A leucine on one helix of the target, a putative pre-16S rRNA nuclease from candidate-phyla bacteria, offers a hydrophobic resting place for the CDR2 loop of a nanobody binder.

Target: MRILSIDWGEKRIGLALSEGSFAEPYGVVSSFEELHQVVKKEGVDQVLLGLPEGKHEKQVRELSKRIKKELKIPVRLRSEVLTTQQALEKAIESGKSKKARRTLDALSAATLLQEYLDERERVRRPPRTT

Starting binder: QLQLVESGGGLVQAGGSMRLSCAASGSISNYVMGWHRQAPGKQRELVAAILNGVGAYDDSVKGRFTISRDNTKNTVYLQMNSLKVEDTAVYYCARISLRPGENDYWGQGTQVTVSS

Structure prediction before any mutation:
């Protein structure tokens, strides 16, 4: 199963792909058409879409609907961890070089995906029972 | 004040491997740590960054370099495999600021020279 995580932004969309239980940074796209091409190229089975609090929430929910309808791929929404992800997003926008921003965008998407994979592993391996 | 000290650099043949270490005088948990490099006559560039065990890489080093860390030792590593002559540079460890207006912290650098 290949999961594509999406960290949506107004200017750039950060992407990561699952490799087994590990998240690998993929890259950055800037449009739905580019996203569509990645989904086809990589054979994506599921999308994990970061859900921010606040004014961008509507845009992210509309993206989720569009992915389900046009790409016919299931989408899981995941609330972003506020302190780490928001701080990283702010640093990305604060004036790093263009190459550095792309690397950090991919790191952000990979961090989101890795946290999800780690949580899912803990659920699949529940604590010992007495 | 946070201090970052790089080590592990030196001379290596092309195709070889090398591991850089960056020891921090304070906690690196929950910080973005990065490796940068500066070749002669070029701008310093981000090579790899790590946050909470997740690493990301510049396209020029993907598949060859691996960033990792050991929080119990406050140390960040850069494993460099399949080294090329164009990887020759001074390599700097940095704690990348996540806050507007806060400076990054930089180490002194370690020289990596890849001979053909």
């Amino acid at each position: 199963m290949r999961i594509l995580s999406i960290d949506w932004g107004e200017k750039r969309i950060g992407l990561a792909l699952s490799e087994g239980s590990f998240a690998e940074p993929y890259g950055v796209v800037s449009s739905f058409e580019e996203l569509h091409q990645v989904v086809k190229k990589e054979g994506v089975d599921q999308v994990l879409l970061g859900l921010p609090e606040g004014k961008h929430e509507k845009q992210v929910r509309e993206l989720s609907k569009r992915i389900k309808k046009e790409l016919k791929i299931p989408v899981r929404l995941r609330s972003e961890v506020l302190t780490t992800q928001q701080a990283l997003e702010k640093a990305i926008e604060s004036g790093k070089s263009k190459k550095a921003r792309r690397t950090l965008d991919a790191l952000s998407a990979a961090t989101l995906l890795q946290e999800y994979l780690d949580e899912r592993e803990r659920v699949r391996r529940p604590p010992r029972t007495t | 004040q946070l201090q970052l000290v790089e080590s592990g650099g030196g001379l290596v043949q092309a195709g070889g491997s090398m591991r850089l270490s960056c020891a921090a005088s304070g906690s690196i948990s929950n910080y973005v740590m990065g490796w940068h490099r500066q070749a002669p006559g070029k701008q310093r560039e981000l090579v790899a960054a790590i946050l909470n065990g997740v690493g990301a890489y510049d396209d020029s080093v993907k598949g060859r370099f691996t960033i990792s860390r050991d929080n119990t030792k406050n140390t960040v590593y850069l494993q460099m495999n399949s080294l090329k002559v164009e990887d020759t540079a001074v390599y700097y460890c940095a704690r990348i600021s996540l806050r507007p207006g806060e400076n990054d912290y930089w180490g002194q650098g370690t020289q990596v020279t890849v001979s053909s």

That residue is the target's Leu107, met at the outset by the binder's Leu51, Val54 and Ala56. Numbering is sequential along each chain, with no antibody scheme. All structures and binding outcomes here are computed, not measured.

## Candidate 1: position 53

Relative to the starting design, does swapping glycine 53 to lysine make a tighter or a looser binder?

Prediction: Tighter. The CDR2 glycine has no lasting contact, whereas lysine lies against the target's Gln114 and forms a salt bridge with Asp118, a likely source of the gain. The binder's Leu51 also picks up target Thr111. Lys53 is kept.

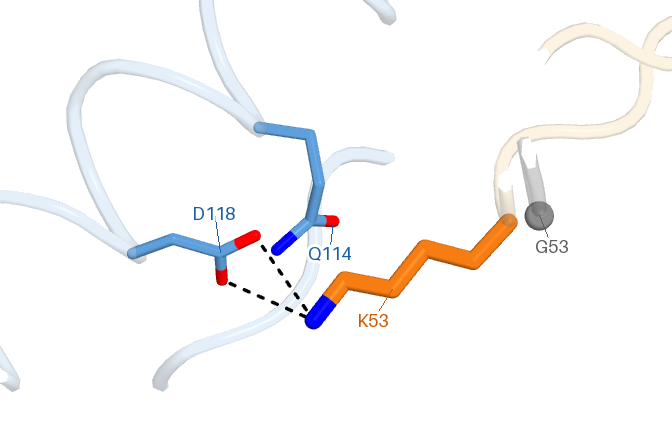
Glycine 53 to lysine beside Gln114 and Asp118, with the old side chain gray, the new one orange and target residues blue. These views use one predicted model apiece and draw its polar contacts as dashes; the discussion ignores those that don't recur across predictions.

## Candidate 2: position 30

Does swapping asparagine 30 to aspartate leave affinity intact?

Prediction: No, modelled affinity actually increases. This CDR1 position makes no steady target contact before or after, so contacts do not explain the gain. Asp30 is carried forward.

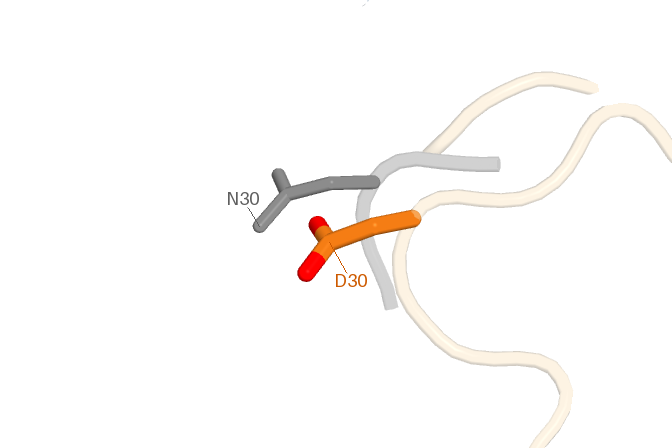
Asparagine 30 to aspartate, with no target residue near enough to draw.

## Candidate 3: position 56

How does alanine 56 to tyrosine fare compared with the running best?

Prediction: It fares far worse. The CDR2 alanine nestles against the target's Pro25 and Leu107, while the tyrosine variant cannot be placed reliably. The ring probably has no room. Alanine stays.

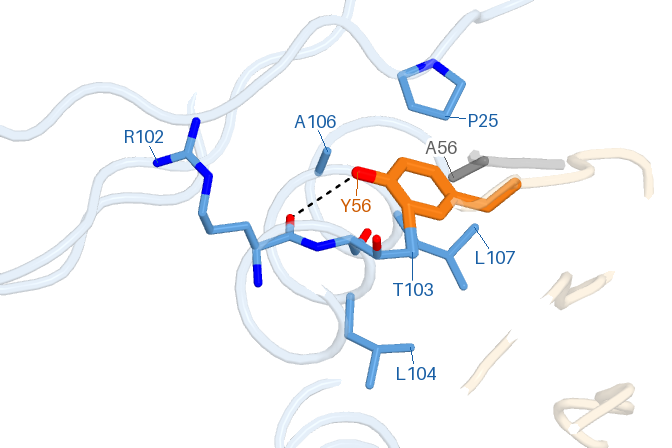
Alanine 56 to tyrosine, with target residues including Pro25, Thr103 and Leu107.

## Candidate 4: position 51

Is the leucine 51 to glutamate variant a tighter or a looser binder than the running best?

Prediction: Much looser. In the running best, this CDR2 leucine touches the target's Thr84 and Leu88. Glutamate leaves the binding geometry uncertain, plausibly because burying a charge on this largely nonpolar patch is costly. The swap is dropped.

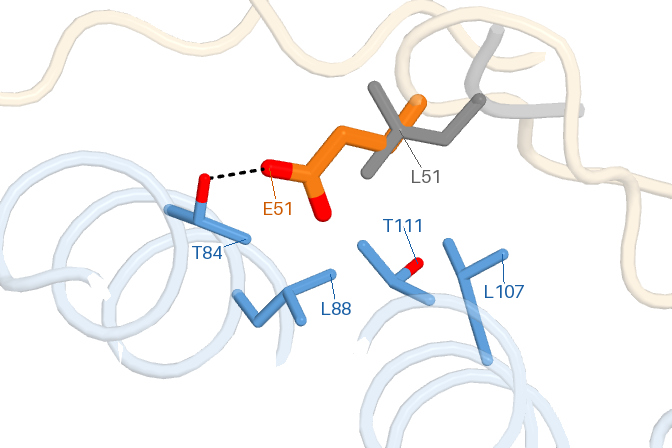
Leucine 51 to glutamate among target Thr84, Leu88, Leu107 and Thr111.

## Candidate 5: position 54

Is affinity preserved on swapping valine 54 to phenylalanine?

Prediction: No, expected affinity drops sharply. The CDR2 valine fits against the target's Leu107, Ala110 and Gln114, but phenylalanine yields no trustworthy complex. Both are hydrophobic, which points to size or shape as the problem. Valine stays.

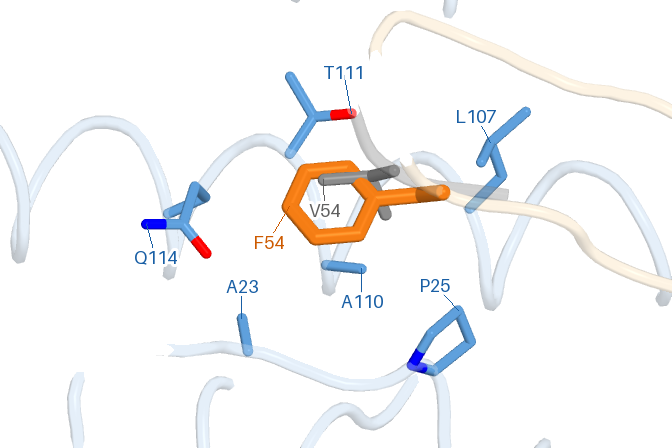
Valine 54 to phenylalanine, with target residues including Leu107, Ala110 and Gln114.

## Candidate 6: position 56

How does alanine 56 to valine compare with the running best?

Prediction: It fares far worse. Alanine's fit against the target's Pro25 and Leu107 again gives way to an uncertain placement. Even two extra methyl groups seem too much, and the swap is discarded.

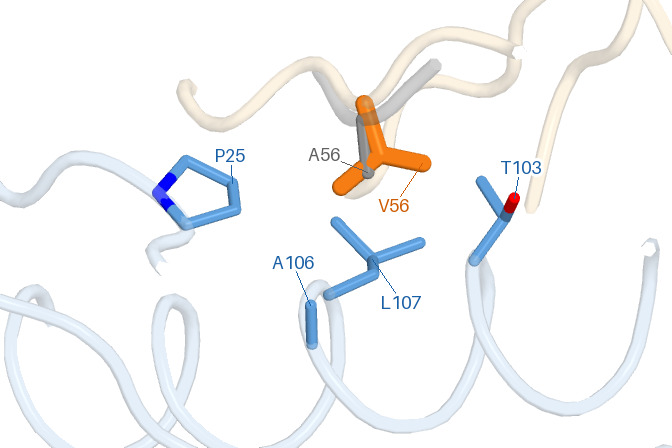
Alanine 56 to valine near target Pro25, Thr103, Ala106 and Leu107.

## Candidate 7: position 97

Does serine 97 to proline tighten or loosen binding relative to the running best?

Prediction: It tightens it. The CDR3 serine grazes the target's Ala91, and proline only brushes Lys90. Elsewhere, binder Val32 gains contact with target Ala91, binder Leu51 leaves target Thr84, and binder Asp104 loses its salt bridge to target Lys96. These mixed changes give no clear explanation, though proline may help by stiffening the loop. Pro97 is kept.

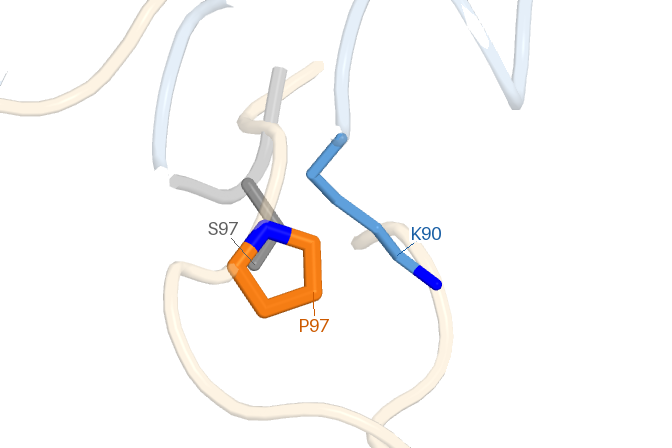
Serine 97 to proline beside target Lys90.

## Candidate 8: position 96

Does swapping isoleucine 96 to tryptophan leave affinity unchanged?

Prediction: No, computed affinity rises. The CDR3 isoleucine rests on the target's Lys90 and Ala91. Tryptophan keeps Ala91, trades Lys90 for Leu104 and hydrogen-bonds to Ser94, while binder Leu98 gains target Gln86. The indole, a broad nonpolar ring with an NH donor, appears to suit this mixed surface. Trp96 joins the running best.

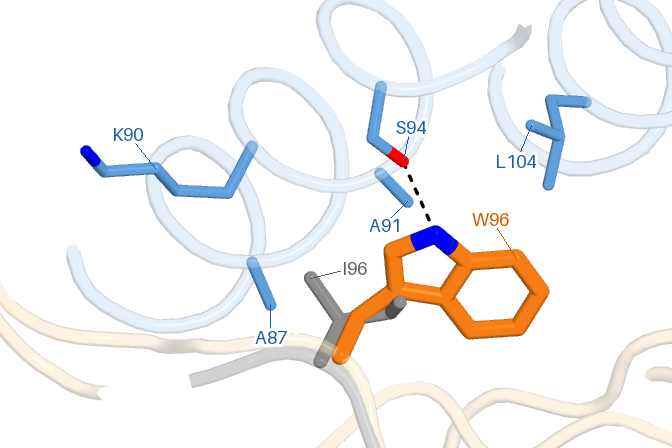
Isoleucine 96 to tryptophan, with target residues including Ala91, Ser94 and Leu104.

## Candidate 9: position 57

How does tyrosine 57 to alanine fare next to the running best?

Prediction: About equally. Either CDR2 side chain only skims the target's Thr103, suggesting that the ring contributes little. Binder Val32 gains target Leu88, and binder Lys62 hydrogen-bonds to the target backbone at Pro25 and Tyr26, without evident benefit. Tyrosine stays.

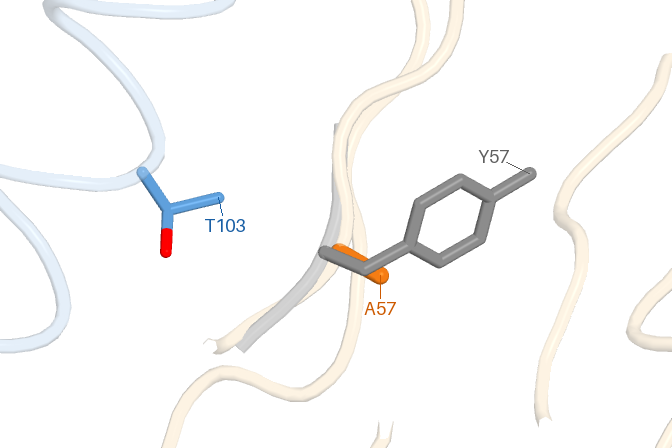
Tyrosine 57 to alanine beside target Thr103.

## Candidate 10: position 56

Relative to the running best, is the alanine 56 to leucine variant tighter or looser?

Prediction: Much looser. Alanine tucks against the target's Pro25 and Leu107, whereas leucine gives no dependable arrangement. As with tyrosine and valine, crowding is the likely cause. Alanine is retained.

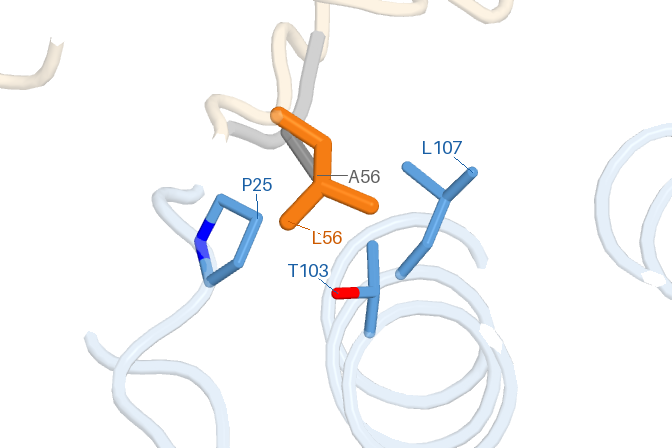
Alanine 56 to leucine near target Pro25, Thr103 and Leu107.

## Candidate 11: position 51

Does swapping leucine 51 to aspartate leave affinity intact?

Prediction: No, modelled affinity falls steeply. Leucine contacts the target's Leu88; with aspartate the binder shifts, and the new side chain meets Thr84 instead. The binder also loses Val32's contact with target Ala91, Trp96's hydrogen bond to Ser94 and Leu98's contact with Gln86. As with glutamate, a carboxylate seems ill suited here. Leucine stays.

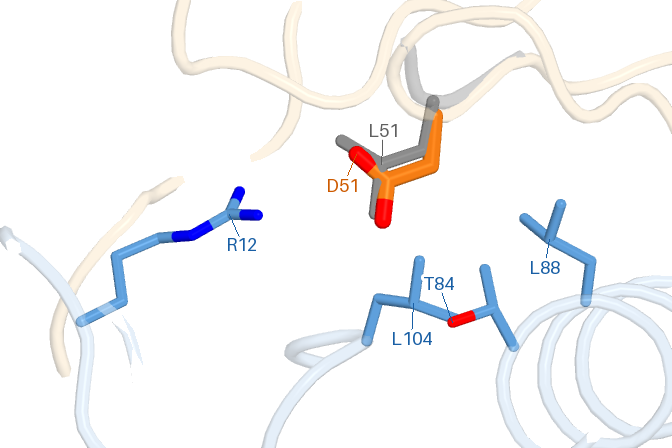
Leucine 51 to aspartate, the old binder overlaid on the new pose, with target Arg12, Thr84, Leu88 and Leu104.

## Candidate 12: position 32

Briefly, how does valine 32 to tyrosine compare with the running best?

Prediction: It fares far worse. The CDR1 valine covers the target's Ala87 and Ala91, and tyrosine additionally reaches Leu88 and Leu107. Binder Trp96 gains packing against target Ser94, but Leu51 trades target Leu88 for Thr111, and Leu98 loses target Gln86 and Ala87. The ring may win its contacts by displacing its neighbours. The swap is dropped.

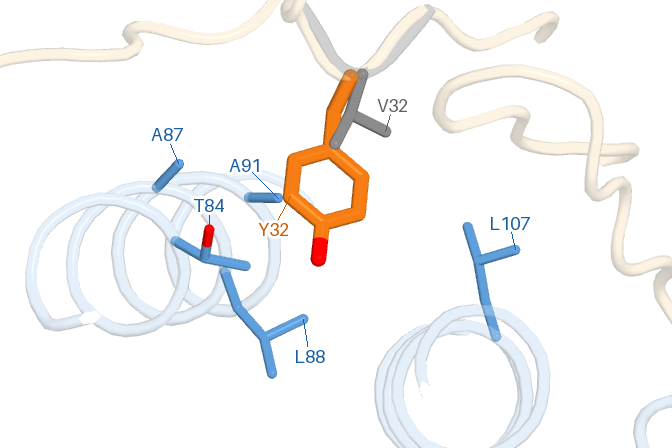
Valine 32 to tyrosine among target Thr84, Ala87, Leu88, Ala91 and Leu107.

## Candidate 13: position 53

Does lysine 53 to arginine give a tighter or a looser binder than the running best?

Prediction: Neither; expected affinity is about the same. Arginine preserves both the packing against the target's Gln114 and the salt bridge to Asp118, so either long, positive side chain seems to serve. Lysine stays.

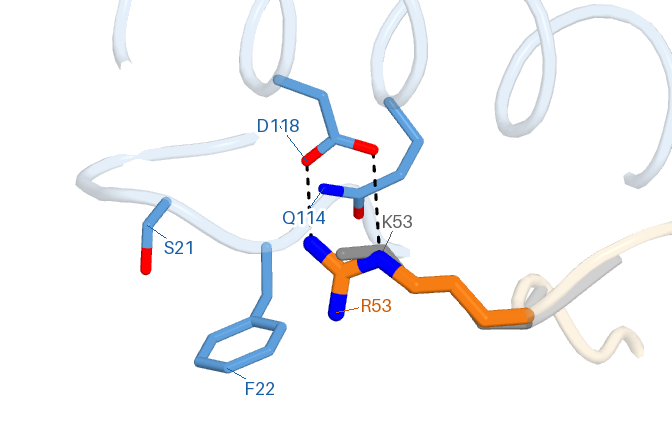
Lysine 53 to arginine near target Ser21, Phe22, Gln114 and Asp118.

## Candidate 14: position 55

Is affinity unchanged on swapping glycine 55 to tryptophan?

Prediction: No, computed affinity drops greatly. Both residues make only glancing contact with the target's Pro25 and Leu107, so contacts leave the loss unexplained. CDR2 may need a backbone conformation that glycine adopts more easily. Glycine stays.

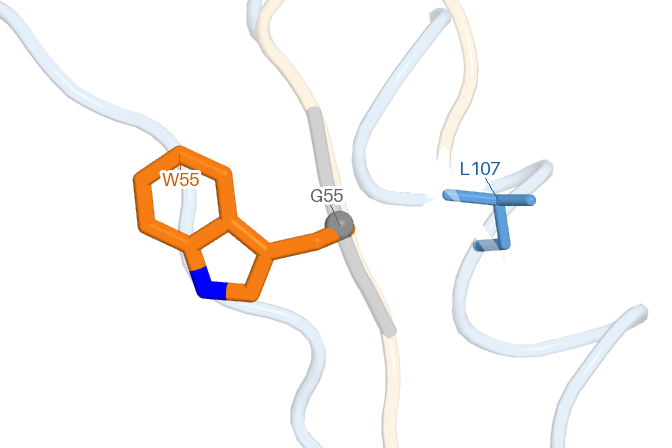
Glycine 55 to tryptophan beside target Leu107.

## Candidate 15: position 97

How does proline 97 to tryptophan fare compared with the running best?

Prediction: It fares worse. Proline lightly touches the target's Ala87 and Lys90, while tryptophan finds no stable partner, and binder Leu98 loses target Gln86. Proline's advantage over both serine and tryptophan is consistent with a role in shaping CDR3. The swap is discarded.

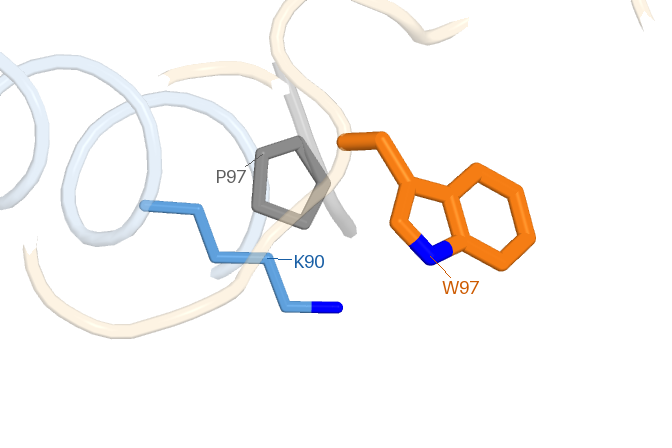
Proline 97 to tryptophan beside target Lys90.

## What this target wants

The overall best is candidate 8, predicted to bind far better than the start. It combines asparagine 30 to aspartate, glycine 53 to lysine, isoleucine 96 to tryptophan and serine 97 to proline.

Final binder: QLQLVESGGGLVQAGGSMRLSCAASGSISDYVMGWHRQAPGKQRELVAAILNKVGAYDDSVKGRFTISRDNTKNTVYLQMNSLKVEDTAVYYCARWPLRPGENDYWGQGTQVTVSS

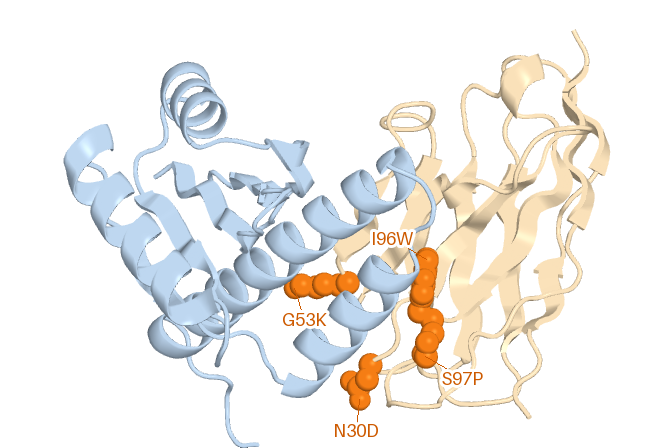
The final complex, with the target pale blue, the binder pale orange and side chains that differ from the start as orange spheres.

The predictions favor compact nonpolar side chains at the core of the interface: binder Val54 and Ala56 against target Leu107, Leu51 against target Leu88, and Val32 over target Ala87 and Ala91. Around these, they favor lysine or arginine at binder position 53 to pair with target Asp118, and tryptophan at 96 to reach target Ala91, Ser94 and Leu104. The binder's Pro97, Gly55 and Asp30 are preferred despite little or no direct contact.

Other contacts complete the modelled interface, though no swap tests them. Binder Leu46 lies on target Ala100, Thr103 and Leu104, Asp58 pairs with target Lys99, and Leu98 rests on target Gln86 and Ala87.

The predictions argue against acidic residues at binder position 51, side chains larger than alanine at 56, and the bulky aromatics tried at 32, 54, 55 and 97.